# Reading the interface between a nanobody and a bacterial cyclase

The starting design is a 124-residue nanobody (VHH) that meets its target, a cyclase from a Rhodospirillaceae bacterium, with all three CDR loops. Residues are numbered sequentially along each chain, without an antibody numbering scheme.

Target sequence, possibly one domain of the protein: MDVHVIVKLKSSYQDWHNLFLKDADNRSNICDESRTLVGQVNESTAVITLFEVNKAAMEGMMTDPEFKRMTADYVDEHIVYSLTPL

Starting nanobody: QVQLVESGGGLVQAGDSLRVSCAGSGFEFEGYAMGWFRQAPGKEREFVASIQTNGKTKYADSVRGRFTISRDNAESMMYLQMNSLKPEDTAVYYCAAGLYGGYRALIPRGYKYWGQGTQVTVSS

Backbone model:
């Protein structure tokens, strides 16, 4: 499945984006990272589109205490939507 | 309760083949990257092979071309086919499950669950 994420930031976009890029290779278990899209909406909001997402893997990562600790200083909230092509 | 149980270890001669298996239970197997690690006496646990949720594989250089990792998500099984075995392949082989790909799939710290291991001994 494909997924869109709205990221509400605690940090600057640049600091969060550096964290996001650093972890790109590790996301390869969750999705087709070669297709990942990321963008800045404004100073407090980023967006991500992930493609070919494994639902069980994504749910496991989002609830993992290590993931929560790693992102705690950067992210207030991840708001996740599934996507269906028109 | 999460369990990973290895089986299929044993004593073989150099040049032989052996297949070890890992049965997973108590978690959603299909959402985990799976890996094989091995540990010889007096050495640190080292990476052997990994297989991601999408079937993509990685191998240590020392086993590339001789070992094949595979998975069967329907049966919650992972396998390691070991061909052309050498005495230096002698070790306890551990099954592991983790949430991440990439470089984290190459190191023990990247894995959340571990089996107790199966002994593989290769004599000359």

The site is mostly helical. In CDR1, Glu28 rests on target Ala56, and Glu30 makes a backbone hydrogen bond to target Asn54. In CDR2, Gln52 and Thr53 hydrogen bond with target Ser28 and Asn29. CDR3 places Leu99 against target Gly60 and Asp64, and Tyr100 against target Asn26 and Met61. The backbone of binder residues 101 to 104 then runs along target Asp25 and Asn26, while Arg104 and Lys112 form salt bridges with target Asp23 and Asp64, respectively.

None of these nanobodies has been made or assayed, so every structure and binding effect is a prediction. Each mutant is built from, and compared with, the best design so far, called the reference.

## The loops around target Asn29 and Met61

Thr53Val+Tyr100His is strongly disfavored by the calculation. In the reference, CDR2's Thr53 hydrogen bonds with target Asn29, and Tyr100 covers target Asn26 and Met61. Valine keeps threonine's shape without its hydroxyl, and histidine is a smaller, more polar ring than tyrosine. Either loss could matter, but the mutant has no reliable bound structure to inspect.

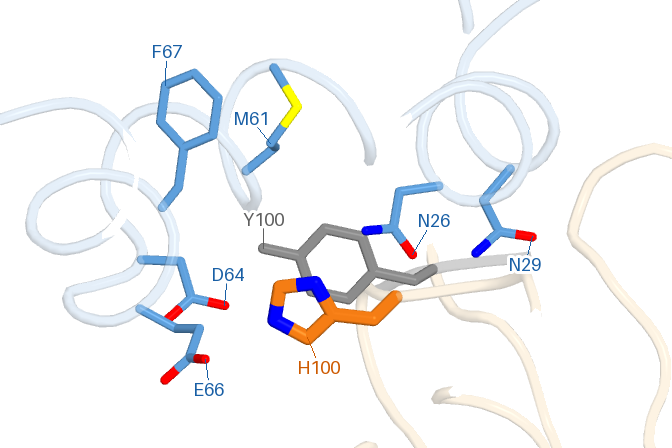
Tyr100His near target Asn26, Asn29 and Met61, with the old side chain in gray, the new one in orange and target residues in blue. These views use one predicted model apiece and draw its polar contacts as dashes; only those that persist from model to model count as bonds in the text.

Gly31Leu+Arg109Phe also scores far below the reference, with no dependable placement on the target. CDR1's Gly31 only grazes target Asn29, Asn54, Ala56 and Ala57, and CDR3's Arg109 brushes target Glu66. Light contact need not mean spare room: leucine may crowd a spot where glycine fits. Phenylalanine also removes a positive charge beside an acid, so the cause stays open.

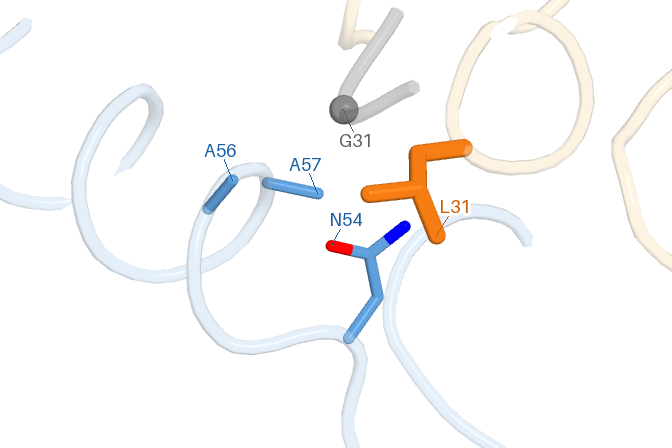
Gly31Leu beside target Asn54, Ala56 and Ala57.

Leu99Val is computed to be unfavorable. The shorter side chain keeps contact with target Gly60 and exchanges Asp64 for Ala57 and Met61, while the backbone bond to target Asn29 survives. Farther away, binder Glu30 loses its bond to target Asn54, and Gln52 loses some of its hold on target Ser28 and Asn29. The cost may lie in these disturbances to the other loops.

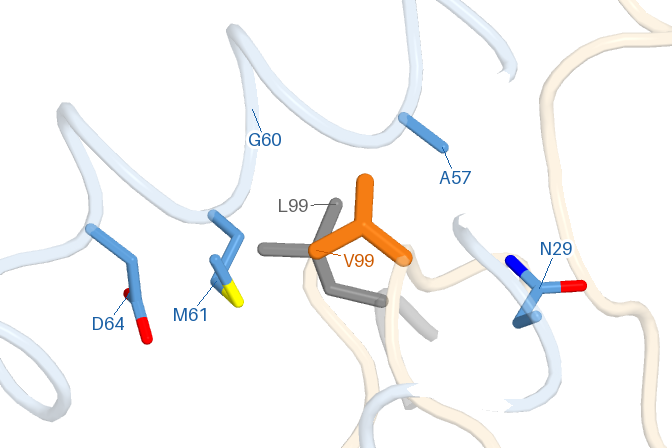
Leu99Val among target Asn29, Ala57, Gly60, Met61 and Asp64.

Leu99Phe is likewise predicted to bind more weakly. The ring lies on target Gly60 but gives up leucine's contact with Asp64. Binder Glu30 again lets go of target Asn54, and the salt bridge from Lys112 to target Asp64 disappears. In this arrangement, extra bulk seems to unsettle the neighbors without adding useful packing.

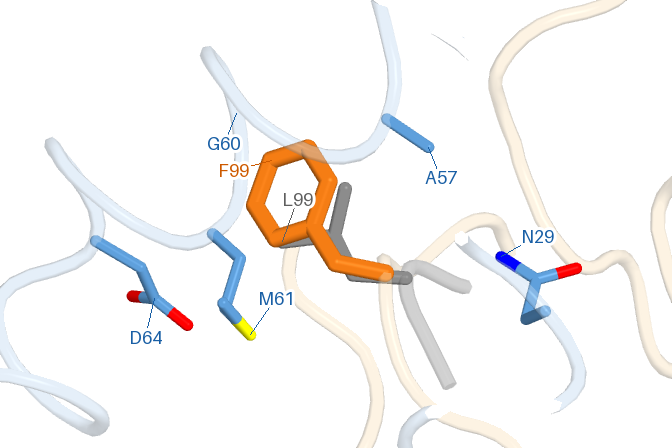
Leu99Phe with target Asn29, Ala57, Gly60, Met61 and Asp64.

## CDR3 along target Asp25, Asn26 and Asp64

Tyr100Phe+Tyr103Arg scores level with the reference and is not kept. Phe100 packs on target Asn26 and Met61 as tyrosine does, suggesting that the hydroxyl is dispensable in this pose. Arg103 gains a salt bridge with target Asp25, but Tyr103's backbone bond to that residue and its packing on Asn26 are gone, as is Arg104's backbone bond to Asn26. The gains and losses may simply cancel.

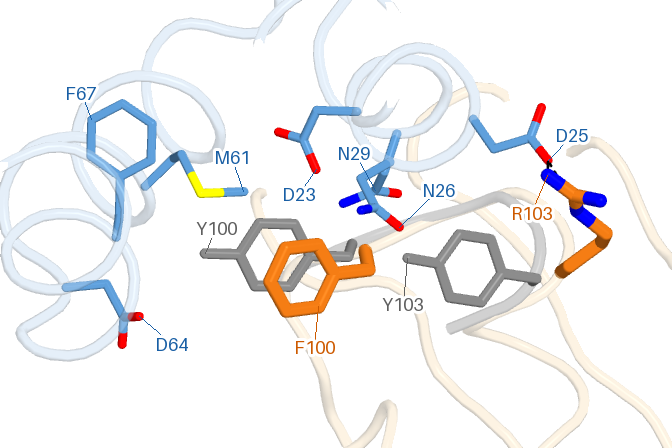
Tyr100Phe+Tyr103Arg near target Asp23, Asp25, Asn26, Met61 and Phe67.

Tyr100Ser is predicted to bind far more weakly, and the model cannot settle on a complex. Serine offers a hydroxyl but nothing to cover target Asn26 and Met61. Set beside the tolerated phenylalanine, this single swap suggests that the large, nonpolar ring is what position 100 contributes.

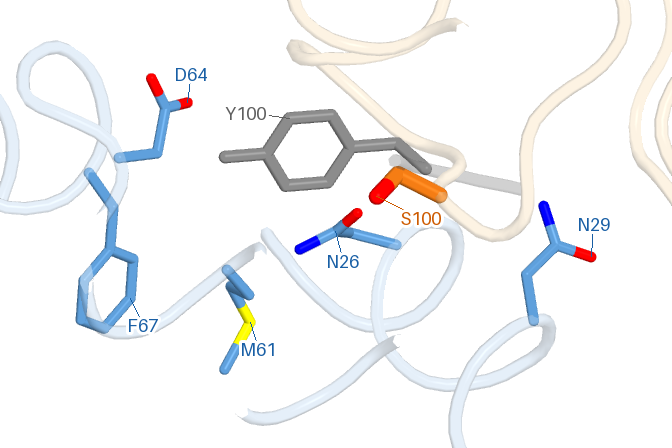
Tyr100Ser near target Asn26, Asn29, Met61, Asp64 and Phe67.

Gly31Leu+Gly101Thr is computed to be very unfavorable and yields no trustworthy pose. Binder Gly101 normally forms a backbone-to-backbone hydrogen bond with target Asn26. Glycine permits close approaches and backbone angles that a branched residue such as threonine resists. With Gly31 enlarged too, however, the damage cannot be assigned to either site.

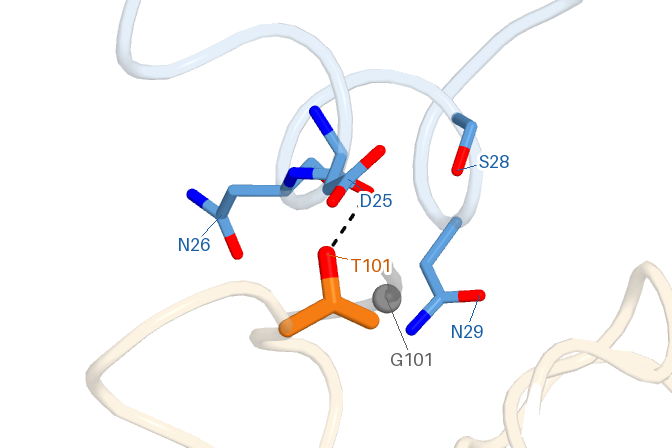
Gly101Thr beside target Asp25, Asn26, Ser28 and Asn29.

The calculation heavily disfavors Lys58Asn+Lys112Asn, whose binding geometry is left uncertain. CDR2's Lys58 sits at the fringe of target Asp25, and CDR3's Lys112 pairs with target Asp64. Asparagine is shorter and neutral, so removing both positive charges plausibly weakens attraction to this acidic surface.

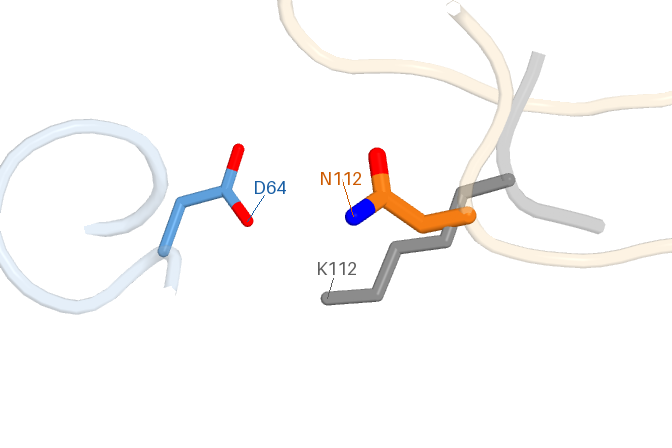
Lys112Asn next to target Asp64.

## The flanks at target Ala56 and Met70

Glu30Ser+Gly110Leu scores above the reference and takes its place. CDR1's Ser30 keeps the backbone bond to target Asn54 while shedding a negative charge. In CDR3, Leu110 packs on target Glu66 and Met70, where glycine makes no lasting contact. CDR2 adjusts as well: binder Asn54 bonds to the backbone of target Ser28, and binder Lys56 pairs with target Asp25, although Gln52 and Leu99 give up hydrogen bonds to target Asn29. The new hydrophobic contact is an appealing explanation, but the swaps arrive together.

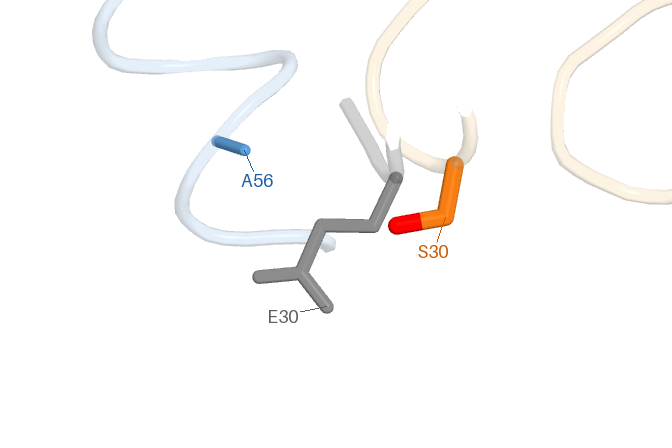
Glu30Ser shown with target Ala56.

Glu28Thr+Arg104Tyr is favored by the calculation and becomes the next reference. Binder Thr28 rests on target Ala56 as glutamate does, with one less negative charge approaching an acidic protein. Tyr104 forfeits the salt bridge with target Asp23 but keeps the packing on Asn26 and Met70 that arginine has by this stage. A flat ring may suit that surface better, though no added contact accounts for the gain and either swap could be responsible.

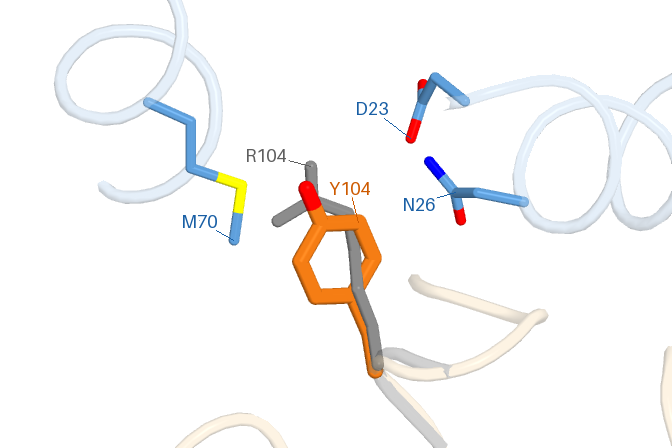
Arg104Tyr beside target Asp23, Asn26 and Met70.

## CDR3 between target Asn26 and Met70

Leu99Ile+Tyr103Leu scores well below this reference. Ile99 exchanges target Asp64 for Met61 and regains the backbone bond to Asn29, while Leu103 loses tyrosine's faint touch on target Asp25. Tyr104 reaches target Asp23, but binder Thr28 leaves target Ala56, Lys58 loses a salt bridge with target Asp25, and Leu110 leaves target Met70. Such scattered losses suggest that the whole nanobody sits differently.

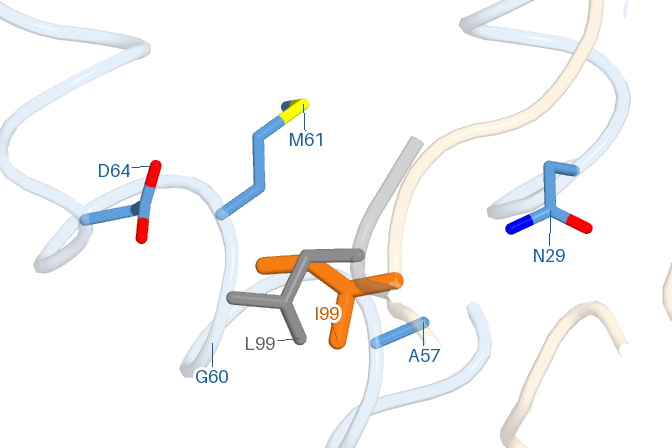
Leu99Ile among target Asn29, Ala57, Gly60, Met61 and Asp64.

Tyr100Phe+Tyr104Asn is strongly disfavored by the calculation, with no convincing complex. In the present reference, Tyr100 lies against target Met61, Glu66, Phe67 and Met70, and hydrogen bonds to Asp64 and the backbone of Phe67. Its hydroxyl may therefore matter more than it does in the starting pose. Asn104, meanwhile, lacks the ring that spans target Asn26 and Met70, which could also explain the drop.

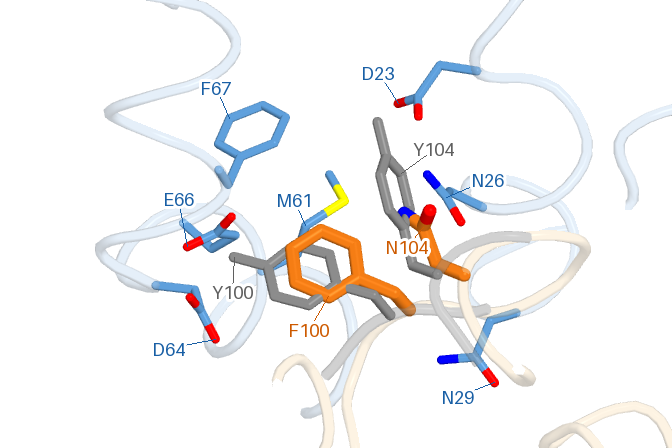
Tyr100Phe+Tyr104Asn near target Asp23, Asn26, Met61, Asp64, Glu66 and Phe67.

Tyr104Ser+Arg109Lys is predicted to bind much more weakly. Ser104 hydrogen bonds to target Asp25 instead of packing on Asn26 and Met70. Arg109 forms a salt bridge with target Glu66 in the reference, despite the nearby positive charge of target Arg69, whereas Lys109 finds no stable partner. Binder Asn54 and Lys56 also lose their links to the target. The new hydrogen bonds apparently cannot repay the lost packing and charge pairing.

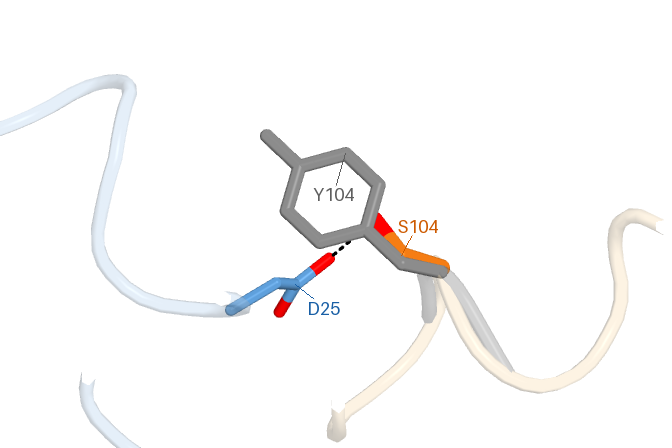
Tyr104Ser near target Asp25, with the old binder laid onto the new pose.

Tyr104Arg+Leu110Gly, which restores two starting residues, is computed to be unfavorable. The salt bridge from Arg104 to target Asp23 returns, but neither position now packs on target Met70, and binder Asn54 and Lys56 again disengage. Because Thr28 and Ser30 remain, this mutant shows that Tyr104 and Leu110 are jointly worth having, without dividing the credit between them.

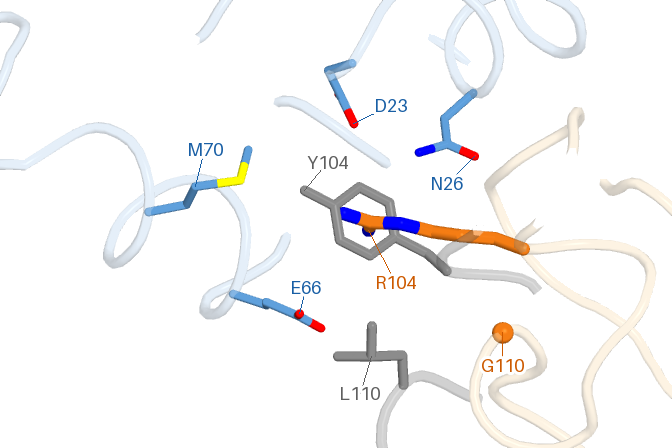
Tyr104Arg+Leu110Gly with target Asp23, Asn26, Glu66 and Met70.

## The target helix carrying Ala57, Gly60 and Met61

Gly31Phe+Leu99Ser scores far below the reference and cannot be placed with confidence. Phenylalanine puts a large ring where binder Gly31 skims target Asn54, Ala56 and Ala57. Serine removes the nonpolar side chain that rests on target Gly60 and Asp64. Crowding at one position and a gap at the other are both plausible.

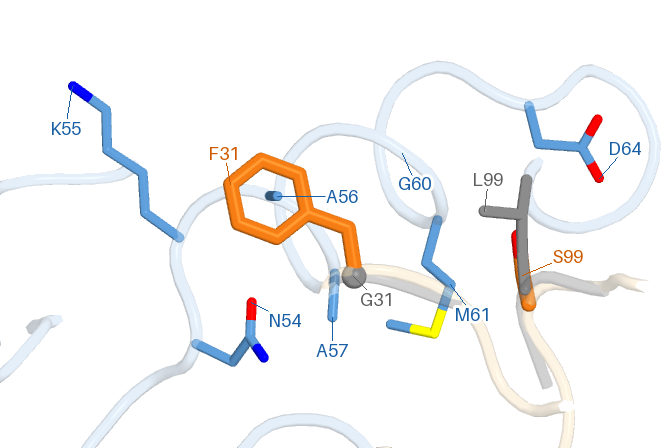
Gly31Phe+Leu99Ser near target Asn54, Ala56, Ala57, Gly60, Met61 and Asp64, with the mutant laid onto the earlier design's pose.

Leu99Phe+Tyr104Phe is computed to be about neutral, so the reference stands. This time Phe99 retains target Gly60 and Asp64, adds Met61 and makes the backbone bond to Asn29. Phe104 preserves the packing on target Asn26 and Met70, although Leu110 slips off Met70. Position 104 appears able to manage without its hydroxyl, at least in this combination.

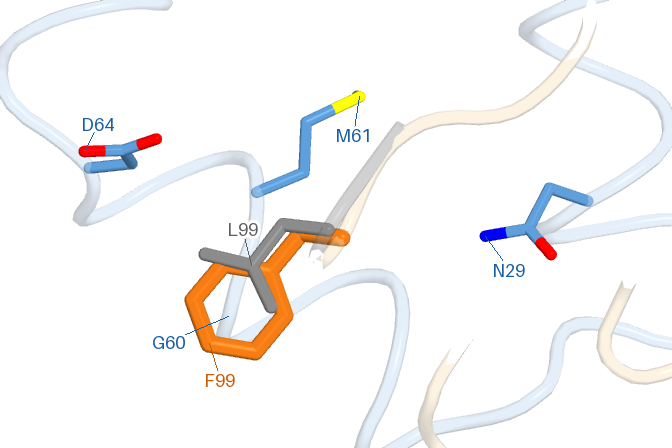
Leu99Phe beside target Asn29, Gly60, Met61 and Asp64.

Leu99Val, now made on the updated reference, is predicted to bind more tightly and is carried forward. Valine keeps target Gly60 and Asp64 and adds Met61, with no losses elsewhere. The same swap is unfavorable in the starting design, where it gives up Asp64 and disturbs the other loops. The intervening swaps probably reseat CDR3 so that the compact side chain fits. A verdict on one background need not hold on another.

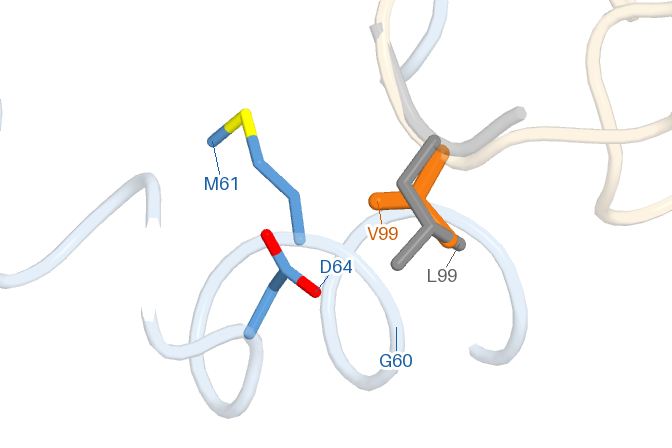
Leu99Val against target Gly60, Met61 and Asp64.

## The CDR3 backbone and the target Met70 patch

Gly101Thr is computed to be highly unfavorable, leaving no well-defined bound state. The reference's Gly101 hydrogen bonds through its backbone to target Asn26. Since threonine is the only change here, it is enough on its own to do the harm, probably by crowding the target or distorting the loop.

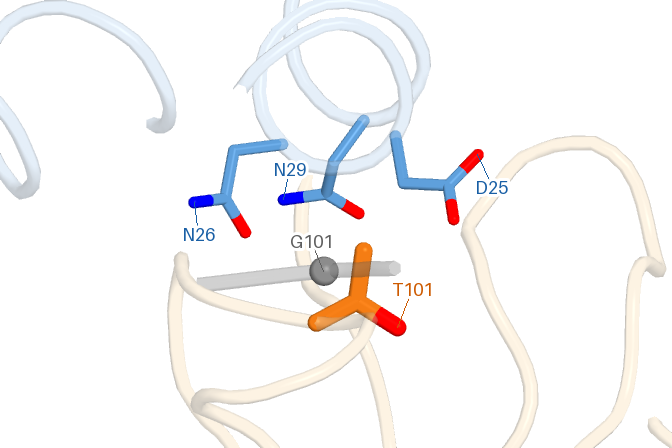
Gly101Thr next to target Asp25, Asn26 and Asn29.

Tyr104Phe+Leu110Met is sharply disfavored by the calculation. Phe104 still packs on target Asn26 and Met70, but Met110 reaches only Glu66. Some backbone bonds appear along CDR3, while binder Asn54 and Lys56 lose their holds on target Ser28 and Asp25. The earlier tolerance of Phe104 casts suspicion on the flexible methionine, though that comparison has a different residue at position 99.

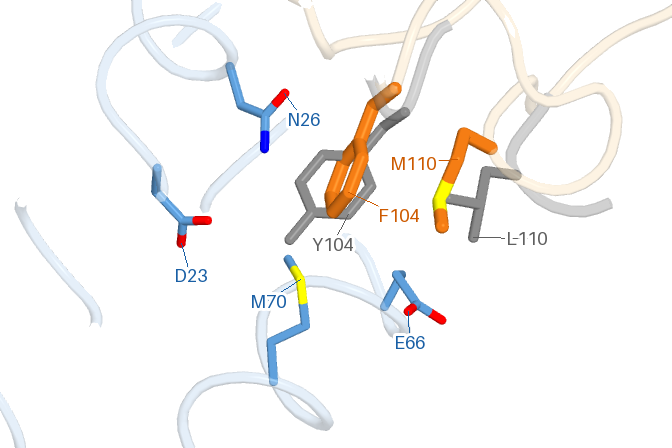
Tyr104Phe+Leu110Met with target Asp23, Asn26, Glu66 and Met70.

## The whole interface

The best design carries Glu28Thr+Glu30Ser+Leu99Val+Arg104Tyr+Gly110Leu. It scores far above the starting nanobody, and its interface is predicted with confidence.

Final sequence: QVQLVESGGGLVQAGDSLRVSCAGSGFTFSGYAMGWFRQAPGKEREFVASIQTNGKTKYADSVRGRFTISRDNAESMMYLQMNSLKPEDTAVYYCAAGVYGGYYALIPRLYKYWGQGTQVTVSS

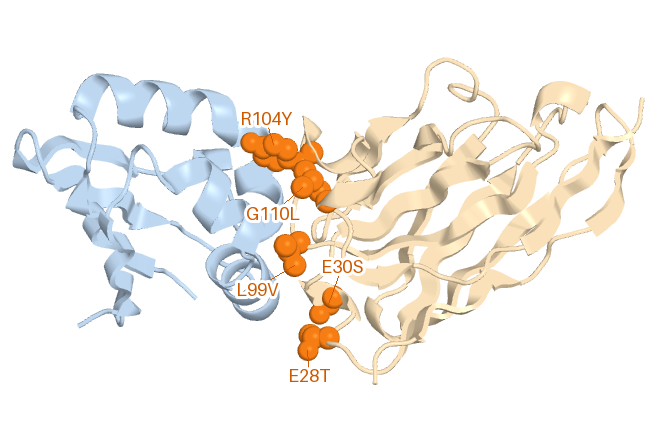
The whole final complex, with the target in pale blue, the binder in pale orange and the side chains that differ from the start as orange spheres.

The predictions favor a CDR3 that covers the target's Met61, Phe67 and Met70 with nonpolar side chains. Position 100 calls for a large aromatic, with tyrosine also able to bond to target Asp64 and the Phe67 backbone. An aromatic at 104 and leucine at 110 together cover target Met70, and are preferred to the starting arginine and glycine despite the lost salt bridge. Position 99 suits a hydrophobic residue over target Gly60, and valine does best once those neighbors are in place. Gly101 is best left alone against target Asn26.

Around this core, the favored design keeps Gln52, Thr53 and Asn54 for hydrogen bonds with target Ser28 and Asn29. Binder Lys56 and Lys58 face target Asp25, Arg109 faces target Glu66, and CDR1 has small neutral residues at 28 and 30.

The clearest swaps to avoid are serine at 100 and threonine at 101. Bulk at 31, small polar residues at 99 or 104, methionine at 110 and removal of the lysines at 58 and 112 also accompany large predicted losses, though only in paired swaps, so those warnings are less certain.